# Study Guide: A Nanobody Against the Membrane Protein C1782.12c

The target is UPF0382 membrane protein C1782.12c, a eukaryotic protein; the sequence shown may be one domain of it. The binder is a nanobody, a single antibody domain that usually meets its target through three loops, CDR1, CDR2 and CDR3. Both chains are numbered sequentially, so antibody numbering schemes do not apply.

Target sequence: MTIWNVAALTGLLSVGLGAYGSHGLQKRVQDPHLLKSWSTACTYLMFHSLATMAVSLHPVYGKSRWTGPLLITGSCLFSGTIYGLCLLPKGHSLRRILGPLTPIGGLVMLTGWATMLV

Starting binder sequence: QVQLVESGGGSVQAGGSLRLSCAASGRTDSLGYMAWFRQAPGKERENVAVIYLSDGDTYYAESVKGRFTISRDNAKNTVYLQMNSLKPEDTAVYYCAAVKDTGFFDYGRDDIDYWGQGTQVTVSS

Computed backbone of the complex, before any changes:
Amino acid sequence: MTIWNVAALTGLLSVGLGAYGSHGLQKRVQDPHLLKSWSTACTYLMFHSLATMAVSLHPVYGKSRWTGPLLITGSCLFSGTIYGLCLLPKGHSLRRILGPLTPIGGLVMLTGWATMLV
Amino acid sequence: QVQLVESGGGSVQAGGSLRLSCAASGRTDSLGYMAWFRQAPGKERENVAVIYLSDGDTYYAESVKGRFTISRDNAKNTVYLQMNSLKPEDTAVYYCAAVKDTGFFDYGRDDIDYWGQGTQVTVSS
């Protein structure tokens, strides 16, 4: 599966999960902070989907072993853990694992962007 | 190291209004957001409104959207909840809550760092 197809998949997921966030999620999750967090996760996933597509077409960074994979992996980890945190019951033991993984995803995304400044 | 004190609770007829206040003291510069929770008899505590202290953005539970407004007074470190068009189902103990700014840890976070003592709101039909 090419990096382009992976980015297309994450874009598709961000649209679908965004629609769920606007219509279905509110029946399950009433906490406005969690609903906002879900929206943020969709935004980051979509922007990094587009960023990865742009990178895949770049004459230099499209050949990089690091730039595209870091952007897509970081955004999937960041947004994916937020989706999990929003859906898990209050006090669930997995929150202790997902919570710290969110900032790790953020740092991986930052690293991906940084590879294009050198 | 942050203390939260609620005030303004009481009894009101359905359709009436109340304004709750939450005075924050201590290391309030460390806070990322403040919120109002409520707990009706026999129900779980629920978050009804949140205000993010960095940009002032506000978000509401669907059950109170359009009726409740969260706001703040930066000069006094006080957060308000203006409750209009009150219904008997709004009867609950209302709690002020605050969460430290933890950056990337803030997203999806469901734990609260500081709670107030709670103030009773009773809406009679």

Everything below, the shapes of the complexes as well as how well each variant does, comes from computer prediction and not from laboratory measurement.

The site lies mostly on target helices, with loop residues Q30, D31 and K90 contributing. H33, S37 and T40 are polar, K36, K90 and R95 carry positive charge, D31 carries negative charge, and L34, F78, I82, L85 and P103 are greasy.

In the starting design, binder Y33 (CDR1) packs on target H33, and N47 (framework) hydrogen-bonds to D31 and packs on D31 and P32. From CDR2, V50 packs on P32, Y52 reaches H33 and K36, and Y59 packs on K36. CDR3 supplies the rest: F104 and F105 sit against P103, with F104 also on G106; Y107 lies on T40, F78 and I82; the backbones of D106 and G108 hydrogen-bond to the target; and D110 forms a salt bridge with R95.

Each variant below is made from the working design, meaning the best design so far.

## Variant 1: Y52→S

Q: Binder Y52, in CDR2, hydrogen-bonds to target H33 and packs on H33 and K36. With respect to the target, does the Y52→S variant bind more tightly than the working design?

A: No; predicted binding is much weaker, and the working design keeps Y52. The model finds no reliable placement for S52, so no new contacts can be read. A likely reason is size: serine has no aromatic ring to cover H33 and K36.

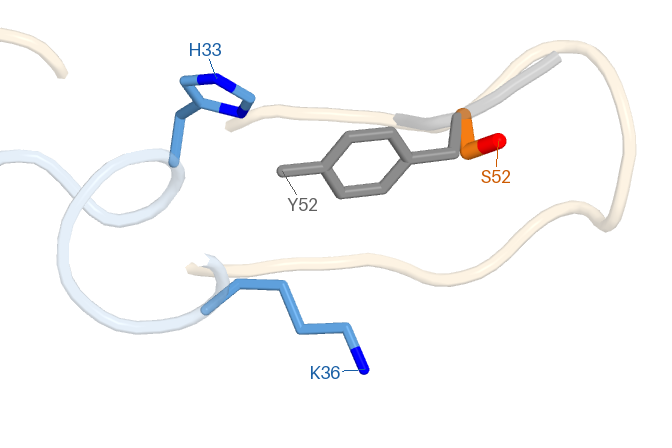
Close-up of Y52→S, laid onto the earlier design's pose, with target H33 and K36; the old side chain is gray, the new one orange and the target's residues blue. Dashes in these pictures mark polar contacts in a single prediction; the text follows the consensus of the predictions, so the two can differ.

## Variant 2: Y52→F + D106→S + G108→Y

Q: Y52 holds H33 and K36 as before. In CDR3, the backbone of D106 hydrogen-bonds to H33, and the backbone of G108 to S37 and R95. What consequence does Y52→F + D106→S + G108→Y have for the binding of the binder to the target?

A: Binding is predicted to become weaker, so none of the three substitutions is kept. The binder shifts on the target. F52 packs on H33 alone, S106 holds no lasting contact, and Y108 hydrogen-bonds to D31 while packing on H33, L34 and L85. Binder D57 gains a salt bridge with K36, but F104 leaves P103 and Y107 leaves T40. The lost hydrogen bonds may outweigh the gains, though the blame cannot be divided among three substitutions.

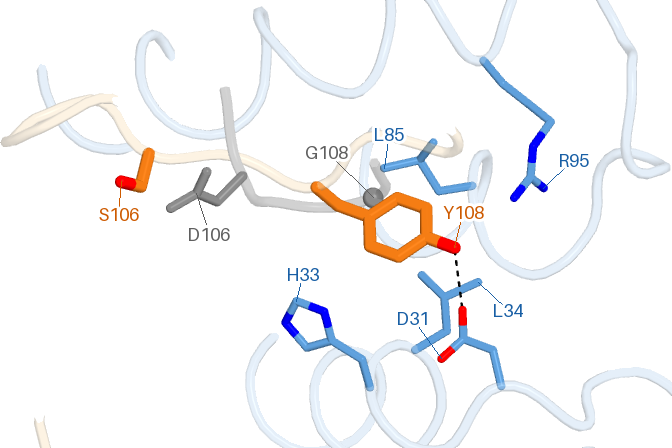
Close-up of G108→Y and D106→S, with the old binder laid onto the new pose and target D31, H33, L34, L85 and R95 drawn.

## Variant 3: Y59→V

Q: Y59, near the end of CDR2, packs on target K36. Indicate whether Y59→V raises, lowers, or preserves binding to the target.

A: It raises predicted binding, and V59 is carried forward. V59 packs on both P32 and K36, and binder D57 now forms a salt bridge with K36, while V50 gives up its packing on P32. A plausible reading is that a small greasy side chain suits P32.

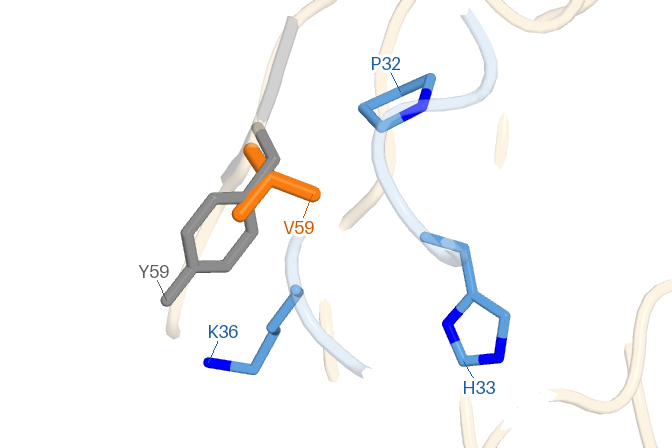
Close-up of Y59→V with target P32, H33 and K36.

## Variant 4: Y107→D

Q: Y107, in CDR3, packs on target T40, F78 and I82. With respect to the target, does the Y107→D variant bind more tightly than the working design, which now carries V59?

A: No, predicted binding is essentially unchanged, and the working design keeps Y107. D107 packs on S37, T40 and I82 but no longer on F78. Binder D110 also comes close to target D31, a pairing of like charges. The contacts do not show clearly why losing the ring costs so little.

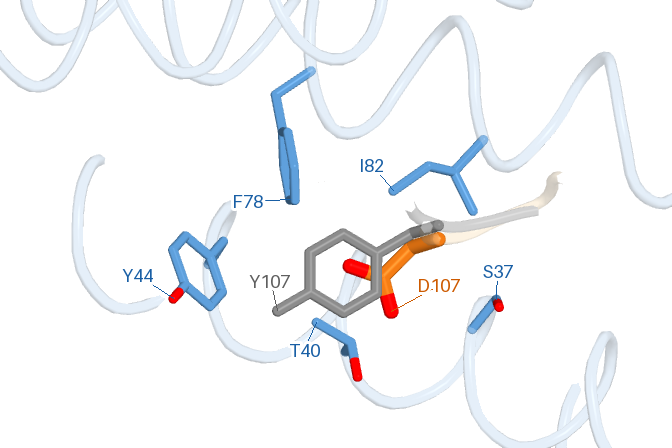
Close-up of Y107→D with target S37, T40, Y44, F78 and I82.

## Variant 5: Y107→R

Q: The same tyrosine, packed on T40, F78 and I82, is now exchanged for a long, positively charged residue. What consequence does Y107→R have for the binding of the binder to the target?

A: Almost none; binding is predicted to stay about the same, and Y107 remains. R107 packs on I82 only. As with aspartate, losing contacts brings no clear penalty, which suggests that the tyrosine's packing counts for less than its contact list implies.

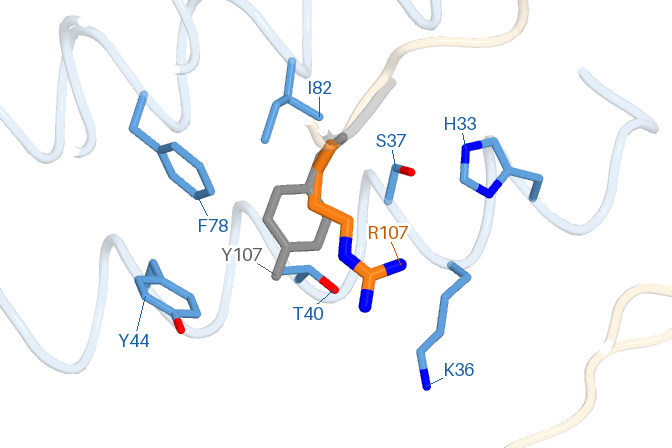
Close-up of Y107→R with target H33, K36, S37, T40, Y44, F78 and I82.

## Variant 6: V59→I

Q: V59 packs on target P32 and K36. Indicate whether V59→I, a slightly larger greasy side chain, raises, lowers, or preserves binding to the target.

A: It lowers predicted binding, so V59 stays. I59 packs on the same two residues, so the contacts do not explain the loss. The extra bulk may fit less comfortably, but that is only an inference.

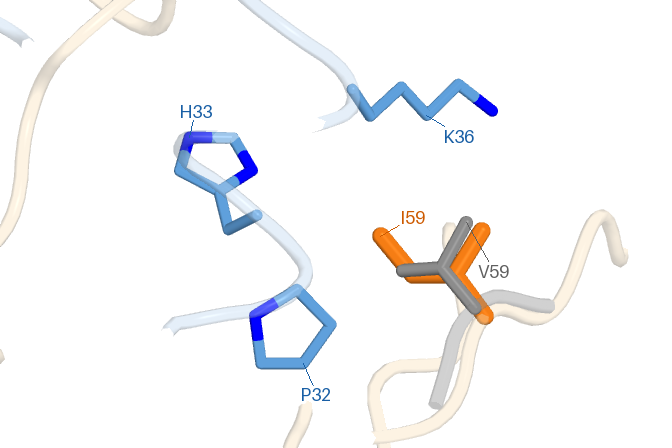
Close-up of V59→I with target P32, H33 and K36.

## Variant 7: F105→G

Q: F105, in CDR3, packs on target P103. With respect to the target, does the F105→G variant, which removes that side chain altogether, bind more tightly than the working design?

A: Yes, it is predicted to bind more tightly, and G105 is carried forward. G105 only grazes P103, and the backbone of binder R109 loses a hydrogen bond to H33. On contacts alone this looks like a loss, so they do not explain the gain; the ring of F105 simply does not seem to be needed.

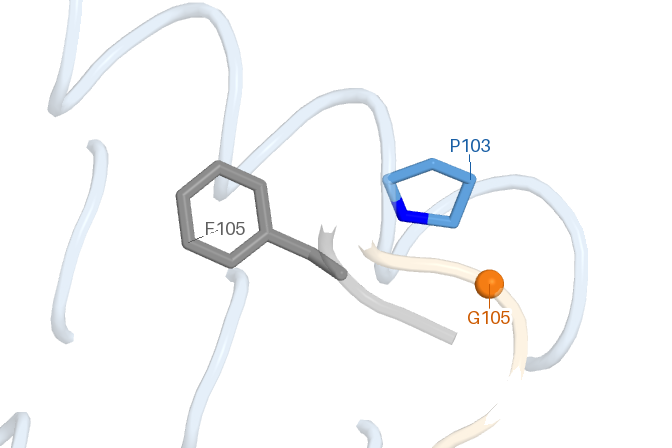
Close-up of F105→G, with the old binder laid onto the new pose and target P103 drawn.

## Variant 8: F104→L + Y107→L + D110→H

Q: In the working design, F104 packs on F78, P103 and G106, Y107 packs on T40, F78 and I82, and D110 forms a salt bridge with R95. What consequence does F104→L + Y107→L + D110→H have for the binding of the binder to the target?

A: Binding is predicted to become weaker, and all three original residues stay. L104 keeps F78 and P103 but loses G106. L107 keeps its old contacts and adds S37. H110 packs on L34, K90 and R95 in place of the salt bridge, and the backbone of G108 gains a hydrogen bond to R95. Losing two aromatic rings and a charge pair may matter, but the substitutions cannot be separated.

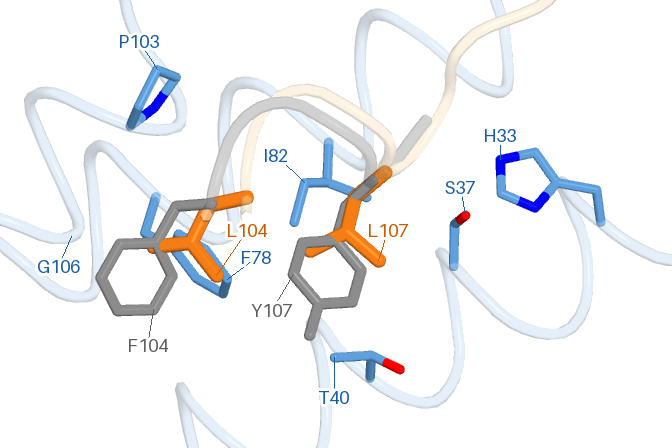
Close-up of Y107→L and F104→L with target H33, S37, T40, F78, I82, P103 and G106.

## Variant 9: V59→H + Y107→V + R109→L

Q: V59 packs on P32 and K36, Y107 on T40, F78 and I82, while R109 makes only slight contact with H33 and L34. Indicate whether V59→H + Y107→V + R109→L raises, lowers, or preserves binding to the target.

A: It lowers predicted binding by a large margin, and nothing is carried forward. The model gives no dependable position for any of the three new residues, so their contacts cannot be compared. Histidine is bulkier and more polar than the valine it replaces, which may contribute, but the result belongs to the whole set.

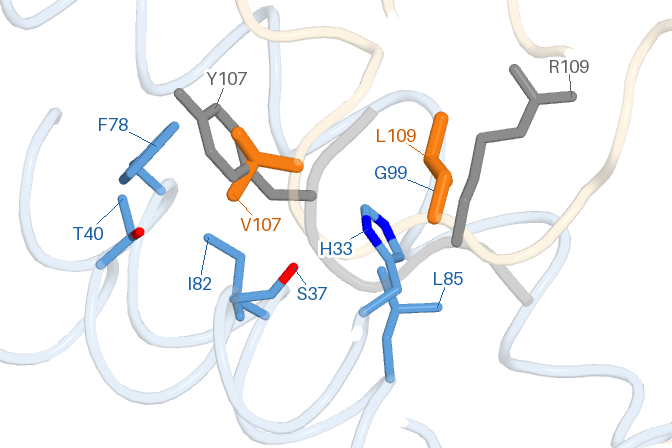
Close-up of Y107→V and R109→L with target H33, S37, T40, F78, I82, L85 and G99.

## Variant 10: Y33→G + F104→T + R109→F

Q: Y33, in CDR1, packs on target H33. F104 packs on F78, P103 and G106, and R109 lightly touches H33 and L34. With respect to the target, does the Y33→G + F104→T + R109→F variant bind more tightly than the working design?

A: No; predicted binding is much weaker, and the working design is unchanged. Again the new residues cannot be placed with confidence. The loss of two aromatic side chains, at 33 and 104, probably contributes, though no single substitution can be blamed.

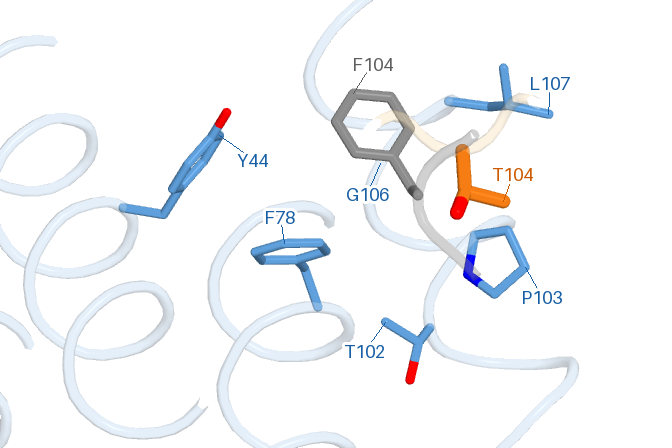
Close-up of F104→T, laid onto the earlier design's pose, with target Y44, F78, T102, P103, G106 and L107.

## Variant 11: D57→S

Q: D57, in CDR2, forms a salt bridge with target K36. What consequence does D57→S have for the binding of the binder to the target?

A: Little or none; binding is predicted to be about the same, and D57 stays. S57 has no lasting contact with the target, so the salt bridge is lost. Meanwhile Y33 gains a hydrogen bond to H33 and Y107 adds packing on S37, which may make up the difference.

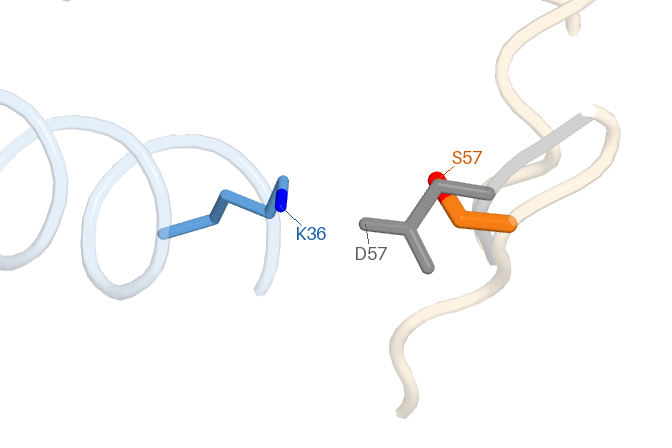
Close-up of D57→S with target K36.

## Variant 12: V59→Y

Q: V59 packs on P32 and K36. This substitution brings back the tyrosine of the starting design, now alongside G105. Indicate whether V59→Y raises, lowers, or preserves binding to the target.

A: It lowers predicted binding by a large margin, and V59 is retained. The binder shifts, and Y59 packs on D31 and K90 instead. Y52 now hydrogen-bonds to D31 and packs on it, and D55 hydrogen-bonds to H33, but Y33 loses H33 and N47 loses its contacts with D31. The larger side chain probably cannot take valine's place without disturbing its surroundings.

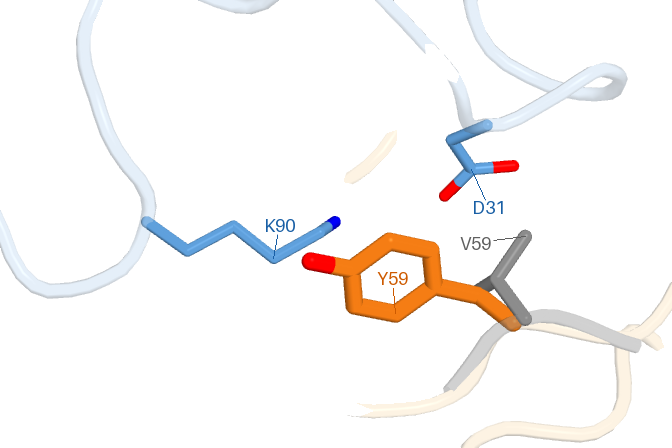
Close-up of V59→Y, with the old binder laid onto the new pose and target D31 and K90 drawn.

## Variant 13: L31→I + D106→N + D110→I

Q: L31, in CDR1, has no lasting contact with the target. The backbone of D106 hydrogen-bonds to H33, and D110 forms a salt bridge with R95. With respect to the target, does the L31→I + D106→N + D110→I variant bind more tightly than the working design?

A: Yes, it is predicted to bind more tightly, and all three substitutions are carried forward. I31 still touches nothing steadily, and N106 keeps the backbone hydrogen bond to H33. I110 trades the salt bridge for packing on L34, K90 and R95. Elsewhere, Y33 gains a hydrogen bond to H33, F104 adds Y44 and Y107 adds S37. Greasy contact with L34 may help, but the three substitutions were not tested apart.

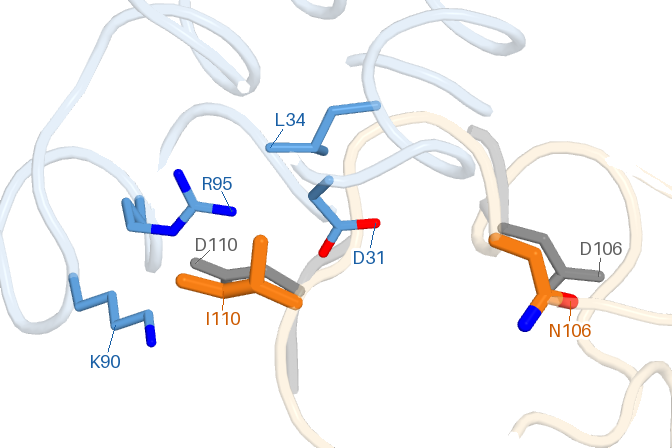
Close-up of D110→I and D106→N with target D31, L34, K90 and R95.

## Variant 14: G108→Y

Q: G108, in CDR3, has no side chain, and its backbone hydrogen-bonds to target S37 and R95. What consequence does G108→Y, made alone this time, have for the binding of the binder to the target?

A: Binding is predicted to become much weaker, and G108 stays. Y108 packs on T102 and P103, but its backbone no longer bonds to S37 or R95. The backbones of Y107 and R109 pick up hydrogen bonds to S37 and H33, and F104 adds L107, while N106 loses its bond to H33, F104 leaves Y44 and Y107 leaves F78. The likely reason is size: a large side chain where there was none appears to disturb the loop's contacts.

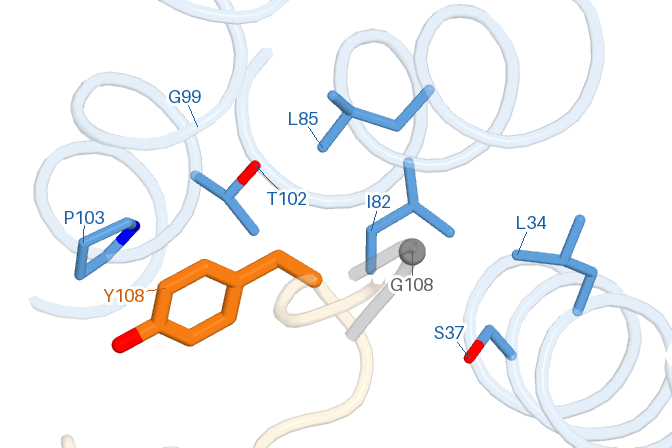
Close-up of G108→Y with target L34, S37, I82, L85, G99, T102 and P103.

## Variant 15: Y33→G + Y107→F + G108→F

Q: Y33 hydrogen-bonds to H33 and packs on it, Y107 packs on S37, T40, F78 and I82, and the backbone of G108 bonds to S37 and R95. Indicate whether Y33→G + Y107→F + G108→F raises, lowers, or preserves binding to the target.

A: It lowers predicted binding by a large margin, and the working design stands. None of the new residues settles into a trustworthy position. The variant combines the loss of a ring at 33 with a bulky residue at 108, and either could contribute.

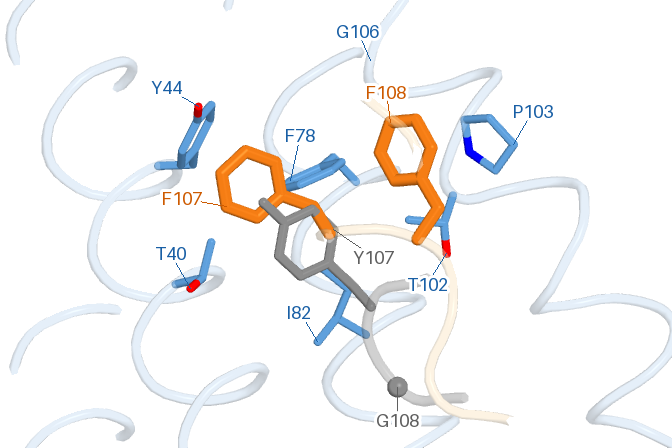
Close-up of Y107→F and G108→F with target T40, Y44, F78, I82, T102, P103 and G106.

## Variant 16: V50→M

Q: V50, in CDR2, makes only slight contact with target P32 and H33. With respect to the target, does the V50→M variant, with a longer greasy side chain, bind more tightly than the working design?

A: No; binding is predicted to be weaker, and V50 remains. M50 packs more fully on H33, so the contacts themselves do not account for the loss.

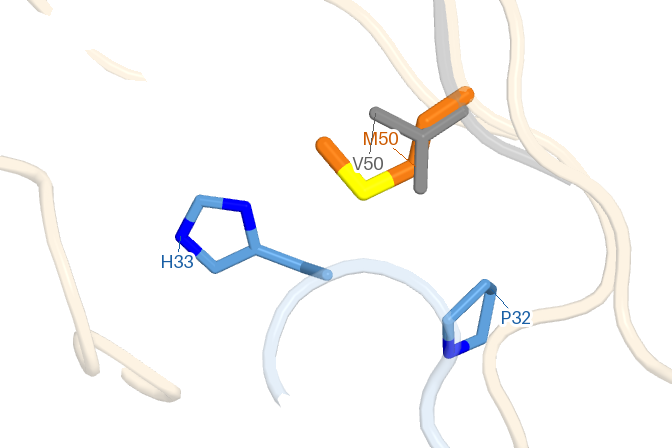
Close-up of V50→M with target P32 and H33.

## Variant 17: Y33→W + F104→I + Y107→F

Q: Y33 hydrogen-bonds to H33 and packs on it, F104 packs on Y44, F78, P103 and G106, and Y107 packs on S37, T40, F78 and I82. What consequence does Y33→W + F104→I + Y107→F have for the binding of the binder to the target?

A: Binding is predicted to become much weaker, so all three original residues stay. W33 still packs on H33 but without the hydrogen bond. I104 touches only G106 and L107, and F107 only S37 and T40. Contact with F78 disappears from both CDR3 positions, which may be part of the loss, though the shares cannot be assigned.

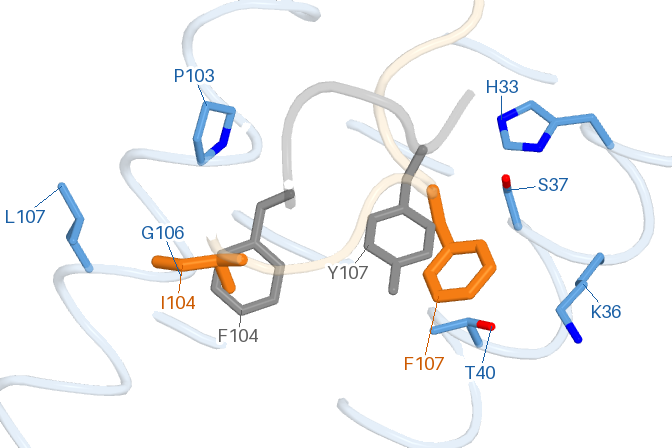
Close-up of Y107→F and F104→I with target H33, K36, S37, T40, P103, G106 and L107.

## Variant 18: Y52→T + G105→S + I110→W

Q: Y52 hydrogen-bonds to H33 and packs on H33 and K36, G105 grazes P103, and I110 packs on L34, K90 and R95. Indicate whether Y52→T + G105→S + I110→W raises, lowers, or preserves binding to the target.

A: It lowers predicted binding by a large margin, and none of the three is kept. T52 just brushes K36, S105 still grazes P103, and W110 packs on H33 instead of its former partners. Y33 loses H33 entirely, while R109 gains a backbone hydrogen bond to H33 and packing on L85 and G99. The missing ring at 52 is a likely contributor, but the substitutions came together.

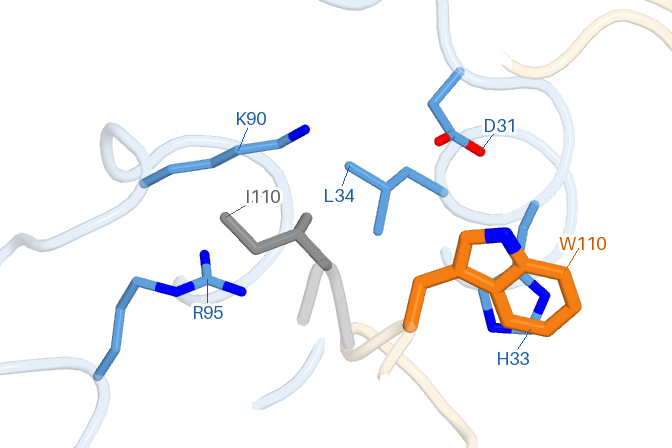
Close-up of I110→W with target D31, H33, L34, K90 and R95.

## The best design

The best design overall is the one from variant 13. It differs from the start by L31→I, Y59→V, F105→G, D106→N and D110→I, and its predicted binding is far stronger than the starting design's.

Final binder sequence: QVQLVESGGGSVQAGGSLRLSCAASGRTDSIGYMAWFRQAPGKERENVAVIYLSDGDTVYAESVKGRFTISRDNAKNTVYLQMNSLKPEDTAVYYCAAVKDTGFGNYGRIDIDYWGQGTQVTVSS

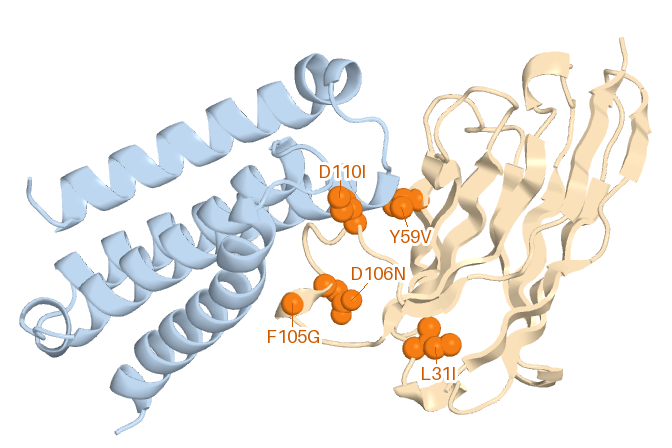
The whole final complex, with the target pale blue, the binder pale orange and the side chains that differ from the start shown as orange spheres.

## What this target wants from a binder

The predictions favor an aromatic, hydrogen-bonding residue at 52 to hold H33 and K36. Serine alone was much worse there, and phenylalanine and threonine fell short in combinations. Y33 also serves H33, and every set that replaced it did badly, though it was never changed alone.

Position 59 favors a small greasy side chain against P32 and K36: valine did better than tyrosine or isoleucine in single substitutions. Position 50 likewise favors valine over methionine.

In CDR3, position 108 favors glycine, whose backbone reaches S37 and R95; tyrosine alone was much worse. Position 105 needs no large side chain, as glycine improved on phenylalanine. An aromatic residue at 104 looks useful against F78 and P103, but its replacements were tested only in groups. Isoleucine at 110 packs on L34, K90 and R95 within an improved set, whereas histidine and tryptophan appeared only in weaker ones.

Some contacts seem to matter less. Losing the D57 salt bridge with K36 changed little, and Y107 tolerated aspartate or arginine alone, although sets containing leucine, valine or phenylalanine there did worse.

The main things to avoid, as far as these predictions go, are bulk at 59 and 108, loss of the ring at 52, and the assumption that more contacts always bring stronger predicted binding.